Scientist: The helical surface of MntR, a manganese-dependent transcriptional regulator from Cytobacillus, mixes hydrophobic side chains with charged and polar ones. A binder has to cover the former while leaving the latter a partner or access to water.

The target is: MIPIRIKRYILEIYILQEAHGYAAISGIAKAVKVTASAASKMAGKLKEDGYIYFQPYGTVTLTKHGADLGKKLFQDHQVLMEFYQIIGVEEKQIRQKVREAEMHLGSEVIFKIKSFIEKHKKNA

The starting nanobody, numbered sequentially along its chain, is: QLQLVESGGGLVQAGGSMRLSCAASGMIFSNPMGWHRQAPGKQRELVAKILLDYTGYDDSVKGRFTISRDNTKNTVYLQMNSLKVEDTAVYYCAATVFSNDPTTYWGQGTQVTVSS

Modelled complex:
Amino acid sequence: MIPIRIKRYILEIYILQEAHGYAAISGIAKAVKVTASAASKMAGKLKEDGYIYFQPYGTVTLTKHGADLGKKLFQDHQVLMEFYQIIGVEEKQIRQKVREAEMHLGSEVIFKIKSFIEKHKKNA
Amino acid sequence: QLQLVESGGGLVQAGGSMRLSCAASGMIFSNPMGWHRQAPGKQRELVAKILLDYTGYDDSVKGRFTISRDNTKNTVYLQMNSLKVEDTAVYYCAATVFSNDPTTYWGQGTQVTVSS
């Protein structure tokens, strides 16, 4: 089972790559809400575990293995974003509420939420 | 099928400002969105992009253009300031919807003409 902290880093790196084409250590630290030193140390571990390529000058990109995990986590993130919007969570709170839940609900629950959203969209 | 409709284009003098709007027929909050432009005889090029709270700009427009989003209206905006004749183009709104294969949806485009 992949540790939640590793999943948090991979998701945020994936989002930064989608947004900017790369992820800088300072950007990762901000997104994960840790110090730059902590983010740099974790980047070393992520490289050793085969999730990222470590670029000179603090640039990070995902390996295929890291990108596959990142894509799955991002899809789960998008499901929960849409779900919270549908059920009326205040817009300013949605991102924080998704962040609180997304690594803890499990794939089975998130899949059921996705199915609910699809059924809701068909009935709308 | 996500539909995108641009508005706000027209004629403006160099140094002026203009705001483009892109209304989406569905939820866009977590989808990558962007503005592209195509000048006559040139390839379509990215101008600005937005994903969640992250934004990015082509160097030629950085500091002059601002992309933003209103999630309650499913609308993306492009505020264009200090316009130059070189900004003359058809501006297209784009959204990427993730599924098994990412699919990019395009609007019809809106003409922006900057006169000297």

Where do they meet?

Colleague: All structures and binding effects here are computed, not measured. The binder's CDR1 lies against target Q78, M81, E82 and Q85. CDR2 covers target I15, L16, A19 and H20 and reaches R95, while CDR3 meets target F74. Each step is compared with the reference, the best design so far.

Scientist: Should I prioritize Y54E+S99A when choosing which binders to make?

Colleague: No, predicted binding falls sharply. In CDR2, Y54 rests against target I15, L16, A19 and H20. Glutamate hydrogen-bonds to H20 but loses I15, and probably suits this largely nonpolar patch poorly. In CDR3, S99A removes only a glancing contact with target Q75, though this step cannot separate the replacements.

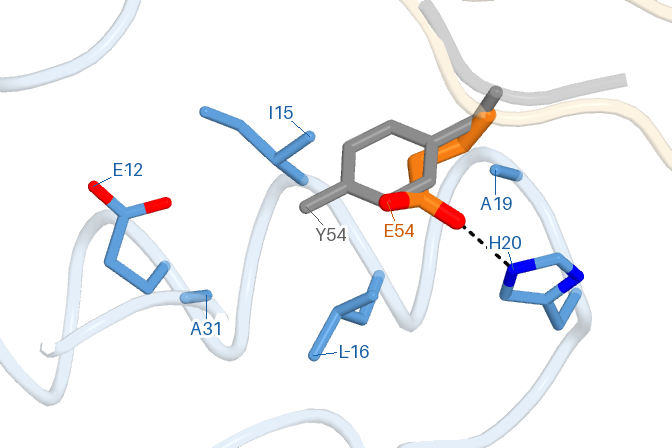
Y54E near target I15, L16, A19 and H20, with the old side chain gray, the new one orange and target residues blue. Throughout, dashed lines are the polar contacts of just the one model drawn; a bond that most other predictions lack is treated as absent in the text.

Scientist: If the binder carried L52T, would binding get stronger?

Colleague: No, it is predicted to weaken. L52 in CDR2 lies against target I15 and R95, whereas threonine only grazes I15, F74, H77 and Q78. The shorter, more polar side chain seems to leave this space underfilled.

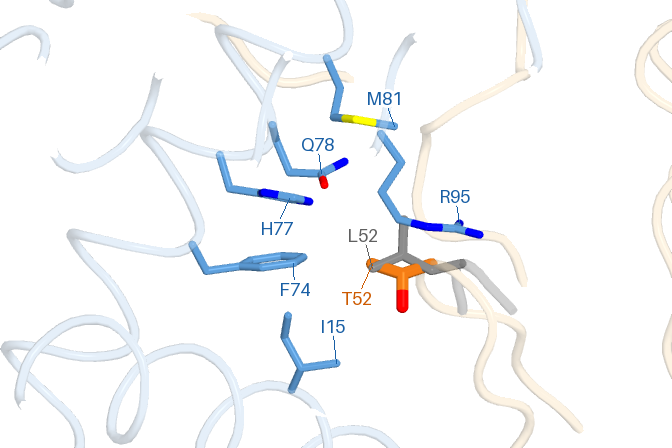
L52T among target I15, F74, H77, Q78, M81 and R95.

Scientist: Will the target be bound less tightly after K49Y+D53Q?

Colleague: Yes, far less tightly in the prediction. Binder K49 hydrogen-bonds to the backbone of target A19, and binder D53 forms a salt bridge with target R95. Both CDR2 charges disappear, which may explain the loss, but the variant cannot be placed reliably.

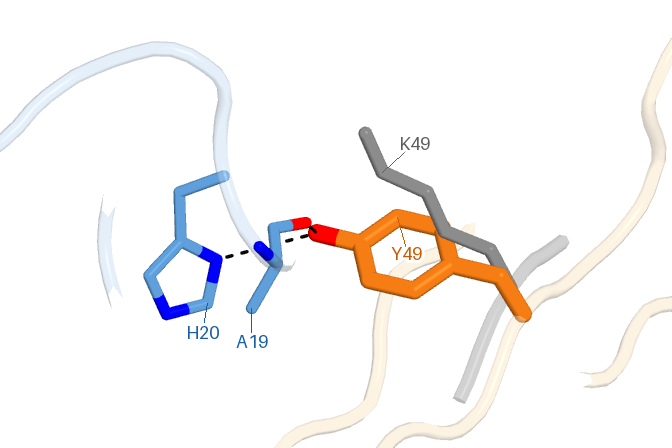
K49Y beside target A19 and H20.

Scientist: Does Y54P reduce binding?

Colleague: Yes, it greatly reduces modelled binding, and no dependable pose emerges. Proline removes the aromatic ring covering target I15, L16, A19 and H20. It also restricts the backbone, so it could distort CDR2.

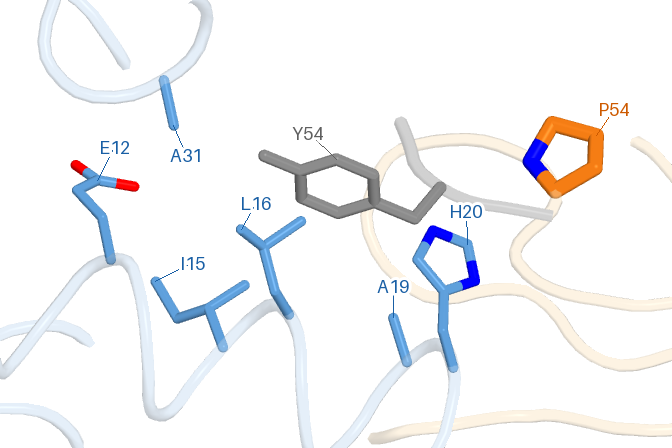
Y54P laid onto the earlier design's pose, near target I15, L16, A19 and H20.

Scientist: Does T55F deserve priority?

Colleague: Yes, predicted binding rises, and this becomes the reference. Both threonine and phenylalanine at this CDR2 position merely brush target H20, so direct contact does not explain the gain. Elsewhere, binder K49 and F98 gain packing against target A19 and Y14, respectively, and binder N100 gains a backbone hydrogen bond to target Q75. The effect may be indirect.

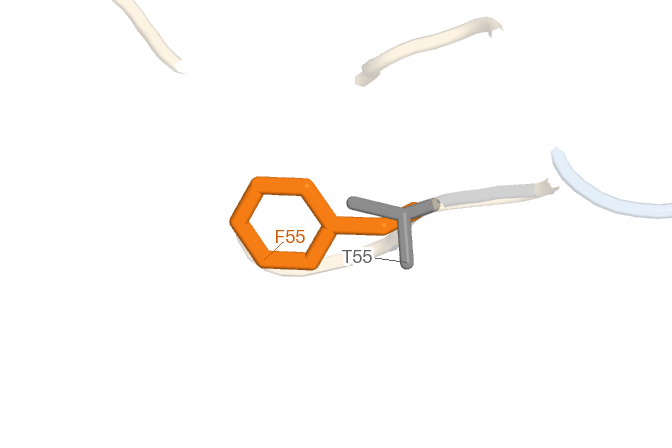
T55F, with no target residue close enough to be drawn.

Scientist: Would adding F29Y+L52Y strengthen binding?

Colleague: No, it is expected to weaken it. In CDR1, Y29 keeps target M81 and adds R95, while binder Y52 reaches M81 and R95 and hydrogen-bonds to target H77. However, the salt bridges from binder D53 to target R95 and binder D101 to target K71 disappear. The added bulk may cost more in displaced interactions than it gains.

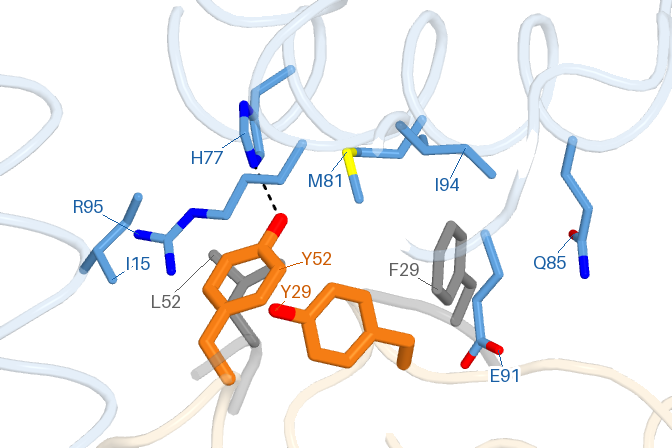
F29Y+L52Y near target I15, H77, M81 and R95.

Scientist: Will Y54V loosen the binder's hold?

Colleague: Yes, the predicted hold is much looser, with no trustworthy pose. Valine is hydrophobic, but short and branched near the backbone. It probably cannot span target I15, L16, A19 and H20 as tyrosine does, suggesting that hydrophobicity alone is insufficient.

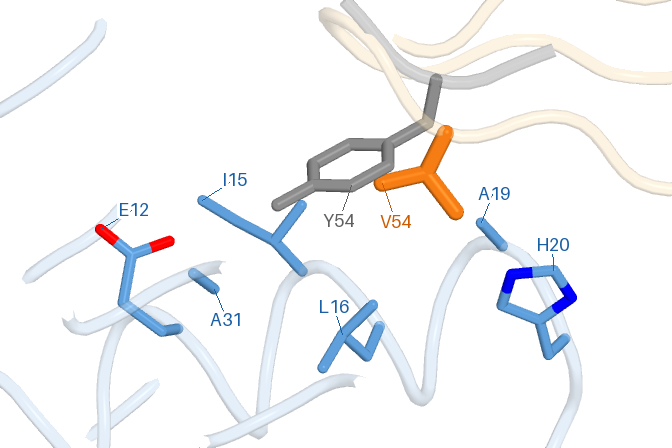
Y54V beside target I15, L16, A19 and H20.

Scientist: Does F29S+D53E reduce binding?

Colleague: No, it increases computed binding, and both replacements join T55F in the reference. Binder S29 gives up the ring's packing against target M81 and only skims M81 and Q85. Binder E53 keeps the salt bridge to target R95. Its extra reach may suit that pairing, or serine may suit the polar surroundings, but the contacts do not settle it.

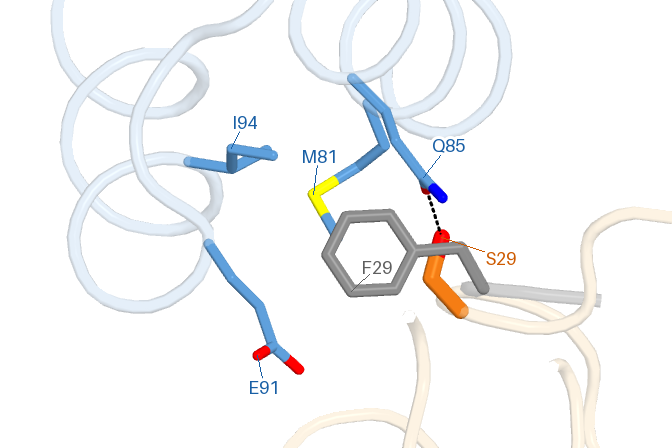
F29S near target M81, Q85, E91 and I94.

Scientist: Should I put S30E high on my list?

Colleague: No, predicted binding drops steeply. S30 in CDR1 sits against target Q78 and M81, with a backbone hydrogen bond to Q78. A long, charged side chain may be hard to accommodate there, although the variant's placement is too uncertain to show it.

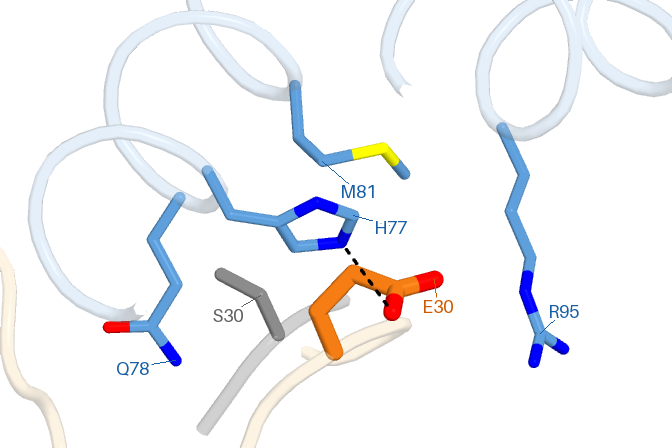
S30E among target H77, Q78, M81 and R95.

Scientist: With M27T+Y54V, would binding get stronger?

Colleague: No, it is predicted to get much weaker, and the pose is unresolved. M27 in CDR1 lies along target E82 and Q85, and threonine has less reach. Since Y54V alone causes a large loss in an earlier background, this says little about M27T.

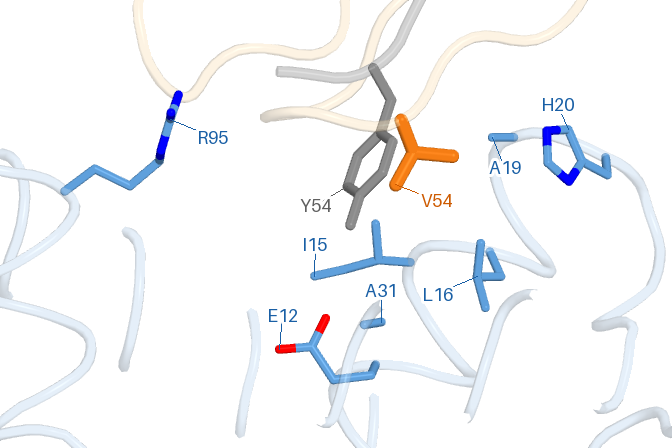
Y54V near target I15, L16, A19, H20 and R95.

Scientist: Will the target be held less tightly after S30T+L51V?

Colleague: No, more tightly in the prediction, so both enter the reference. Binder T30 keeps the backbone hydrogen bond to target Q78 and contacts M81, Q85 and I94, plausibly helped by its added methyl group. In CDR2, the smaller V51 retains target A19 and F74 but leaves E18. The pose shifts, and binder K49 moves its hydrogen bond from the backbone of target A19 to that of E18. Neither replacement can take sole credit.

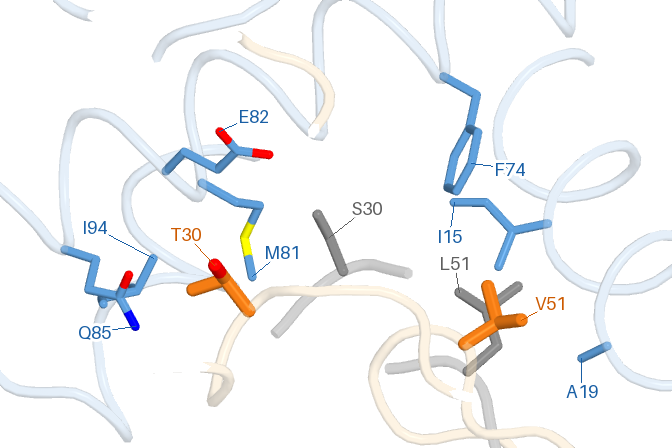
S30T+L51V near target A19, F74, M81, Q85 and I94.

Scientist: Does S99I weaken binding?

Colleague: No, modelled binding holds, and the reference stays. In the shifted pose, binder S99 hydrogen-bonds to target E82 and K121 and touches I117. Isoleucine instead meets target V79 and makes a backbone hydrogen bond to target K114. The two arrangements appear to be a roughly even trade.

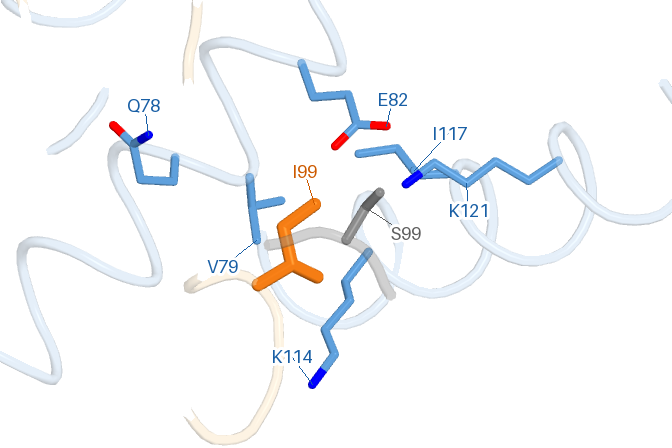
S99I among target V79, E82, K114, I117 and K121.

Scientist: Should I prioritize S29F?

Colleague: There is no particular reason to; predicted binding is about unchanged, so serine stays. Its hydrogen bonds to target Q85 and E91 give way to ring packing against Q85. This hints that D53E matters more in the earlier pair, but the pose has since moved.

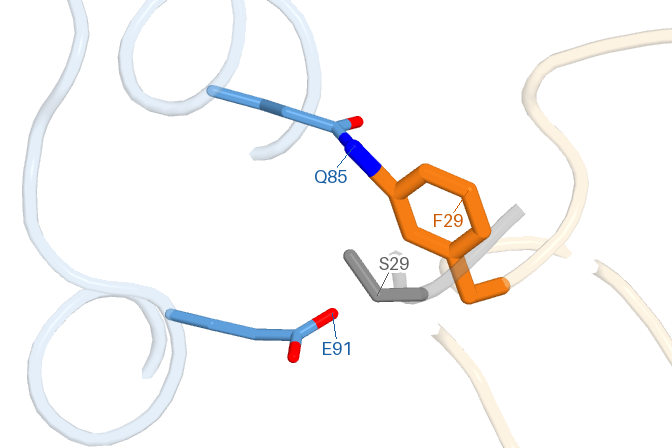
S29F beside target Q85 and E91.

Scientist: If the binder carried S29D+E53Y, would it bind more strongly?

Colleague: No, computed binding weakens greatly. Binder Y53 hydrogen-bonds to target H77 and lies against R95, but cannot supply the salt bridge. Binder D29 keeps the hydrogen bond to target Q85 and loses the one to E91, whose negative charge may repel it. Either change in charge could hurt.

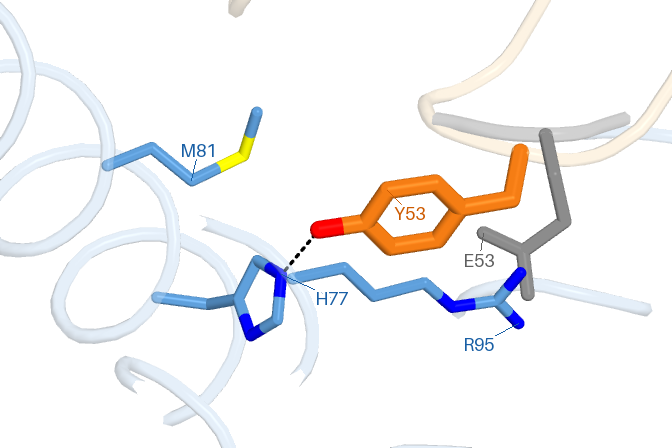
E53Y near target H77, M81 and R95.

Scientist: Will binding be looser after M27Y+V97R?

Colleague: Yes, it is predicted to be far looser. Binder Y27 adds a hydrogen bond to target E91, and R97 in CDR3 forms a salt bridge with target E82. Yet the arginine also approaches the positive target K121, and binder F98 loses its backbone hydrogen bond to E82. Those costs may outweigh the new pairings, though the tyrosine could contribute too.

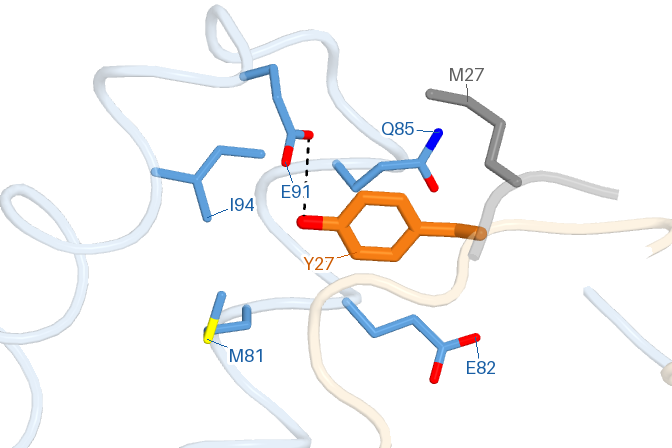
M27Y near target E82, Q85 and E91.

Scientist: Does I28T+V97A reduce binding?

Colleague: Yes, it reduces predicted binding. T28 in CDR1 settles against target Q85, but binder M27 and T30 lose their contacts there. Alanine gives up valine's light touch on target E82 and K121, and binder F98 again loses its backbone bond to E82. The original residues may help position their neighbours.

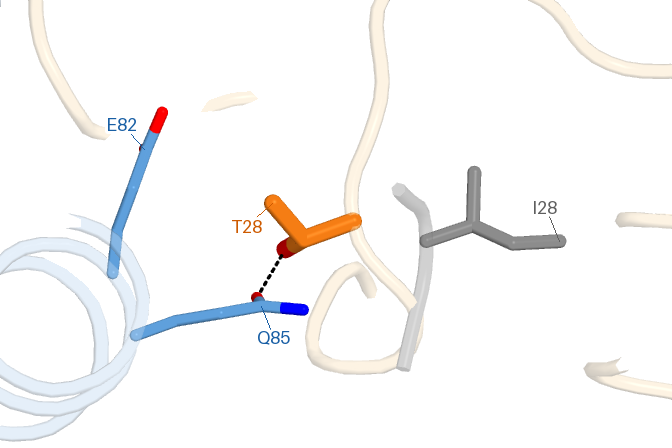
I28T beside target E82 and Q85.

Scientist: Is I28L+F98L one to prioritize?

Colleague: No, expected binding falls. Binder L28 makes no lasting target contact. Binder L98 keeps target F74 and Q78 but loses Q75, and both it and binder S99 lose their backbone hydrogen bonds to target E82. The ring may help seat CDR3, although its effect is not isolated.

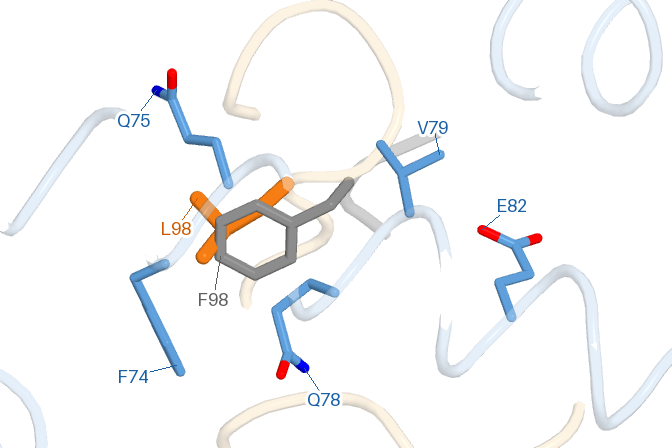
F98L among target F74, Q75, Q78, V79 and E82.

Scientist: Would K49Y alone make binding stronger?

Colleague: No, it is predicted to weaken it. Lysine lies against target E18 and A19 and hydrogen-bonds to the E18 backbone. Tyrosine instead meets target Y57 in a different pose. The flexible amine-tipped chain seems better suited to these backbone carbonyls than a rigid ring.

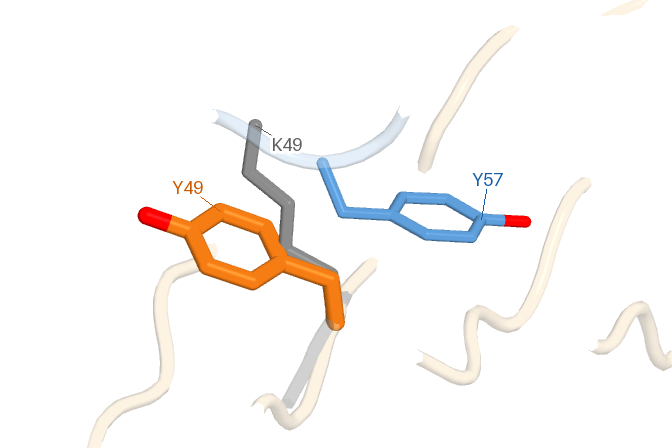
K49Y near target Y57, with the old binder laid onto the new pose.

Scientist: Which design ranks highest overall?

Colleague: The one carrying F29S+S30T+L51V+D53E+T55F. Its predicted binding is far better than the start's, and its interface is modelled with confidence.

Its sequence is: QLQLVESGGGLVQAGGSMRLSCAASGMISTNPMGWHRQAPGKQRELVAKIVLEYFGYDDSVKGRFTISRDNTKNTVYLQMNSLKVEDTAVYYCAATVFSNDPTTYWGQGTQVTVSS

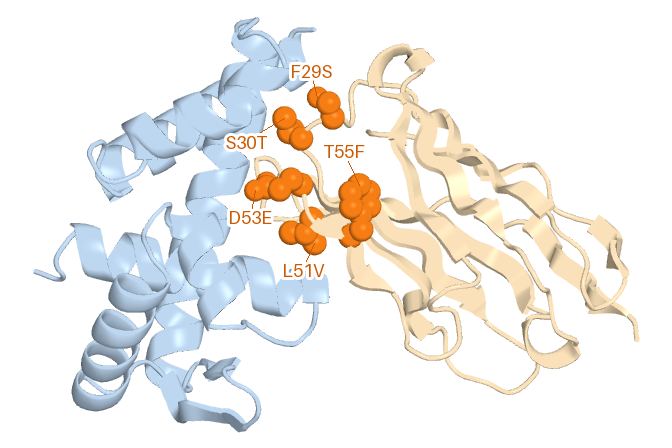
The whole final complex, with the target pale blue, the binder pale orange and side chains that differ from the start as orange spheres.

Scientist: What does this target want from a binder?

Colleague: In CDR2, the predictions favor the broad ring of Y54 over target I15, L16, A19 and H20, and a medium-sized hydrophobic residue at binder 52, where leucine outranks threonine and a tyrosine-containing variant. They also favor an acid at binder 53 for target R95, lysine at binder 49 for the backbone around target E18 and A19, and phenylalanine at binder 55, for unclear reasons.

In CDR1, they favor a small, uncharged residue at 30 near target Q78 and M81, with threonine ranking best alongside binder V51. Position 29 accepts serine or phenylalanine. In CDR3, they favor F98 against target F74 with its backbone bonded to target E82, while position 99 accepts serine or isoleucine.

They argue against glutamate at binder 30 and valine or proline at 54. With less certainty, because the replacements come paired, they disfavor acids at binder 29 or 54 and arginine at 97. Above all, they discourage gaining new contacts at the expense of the salt bridge to target R95 or the backbone bond from binder F98 to target E82.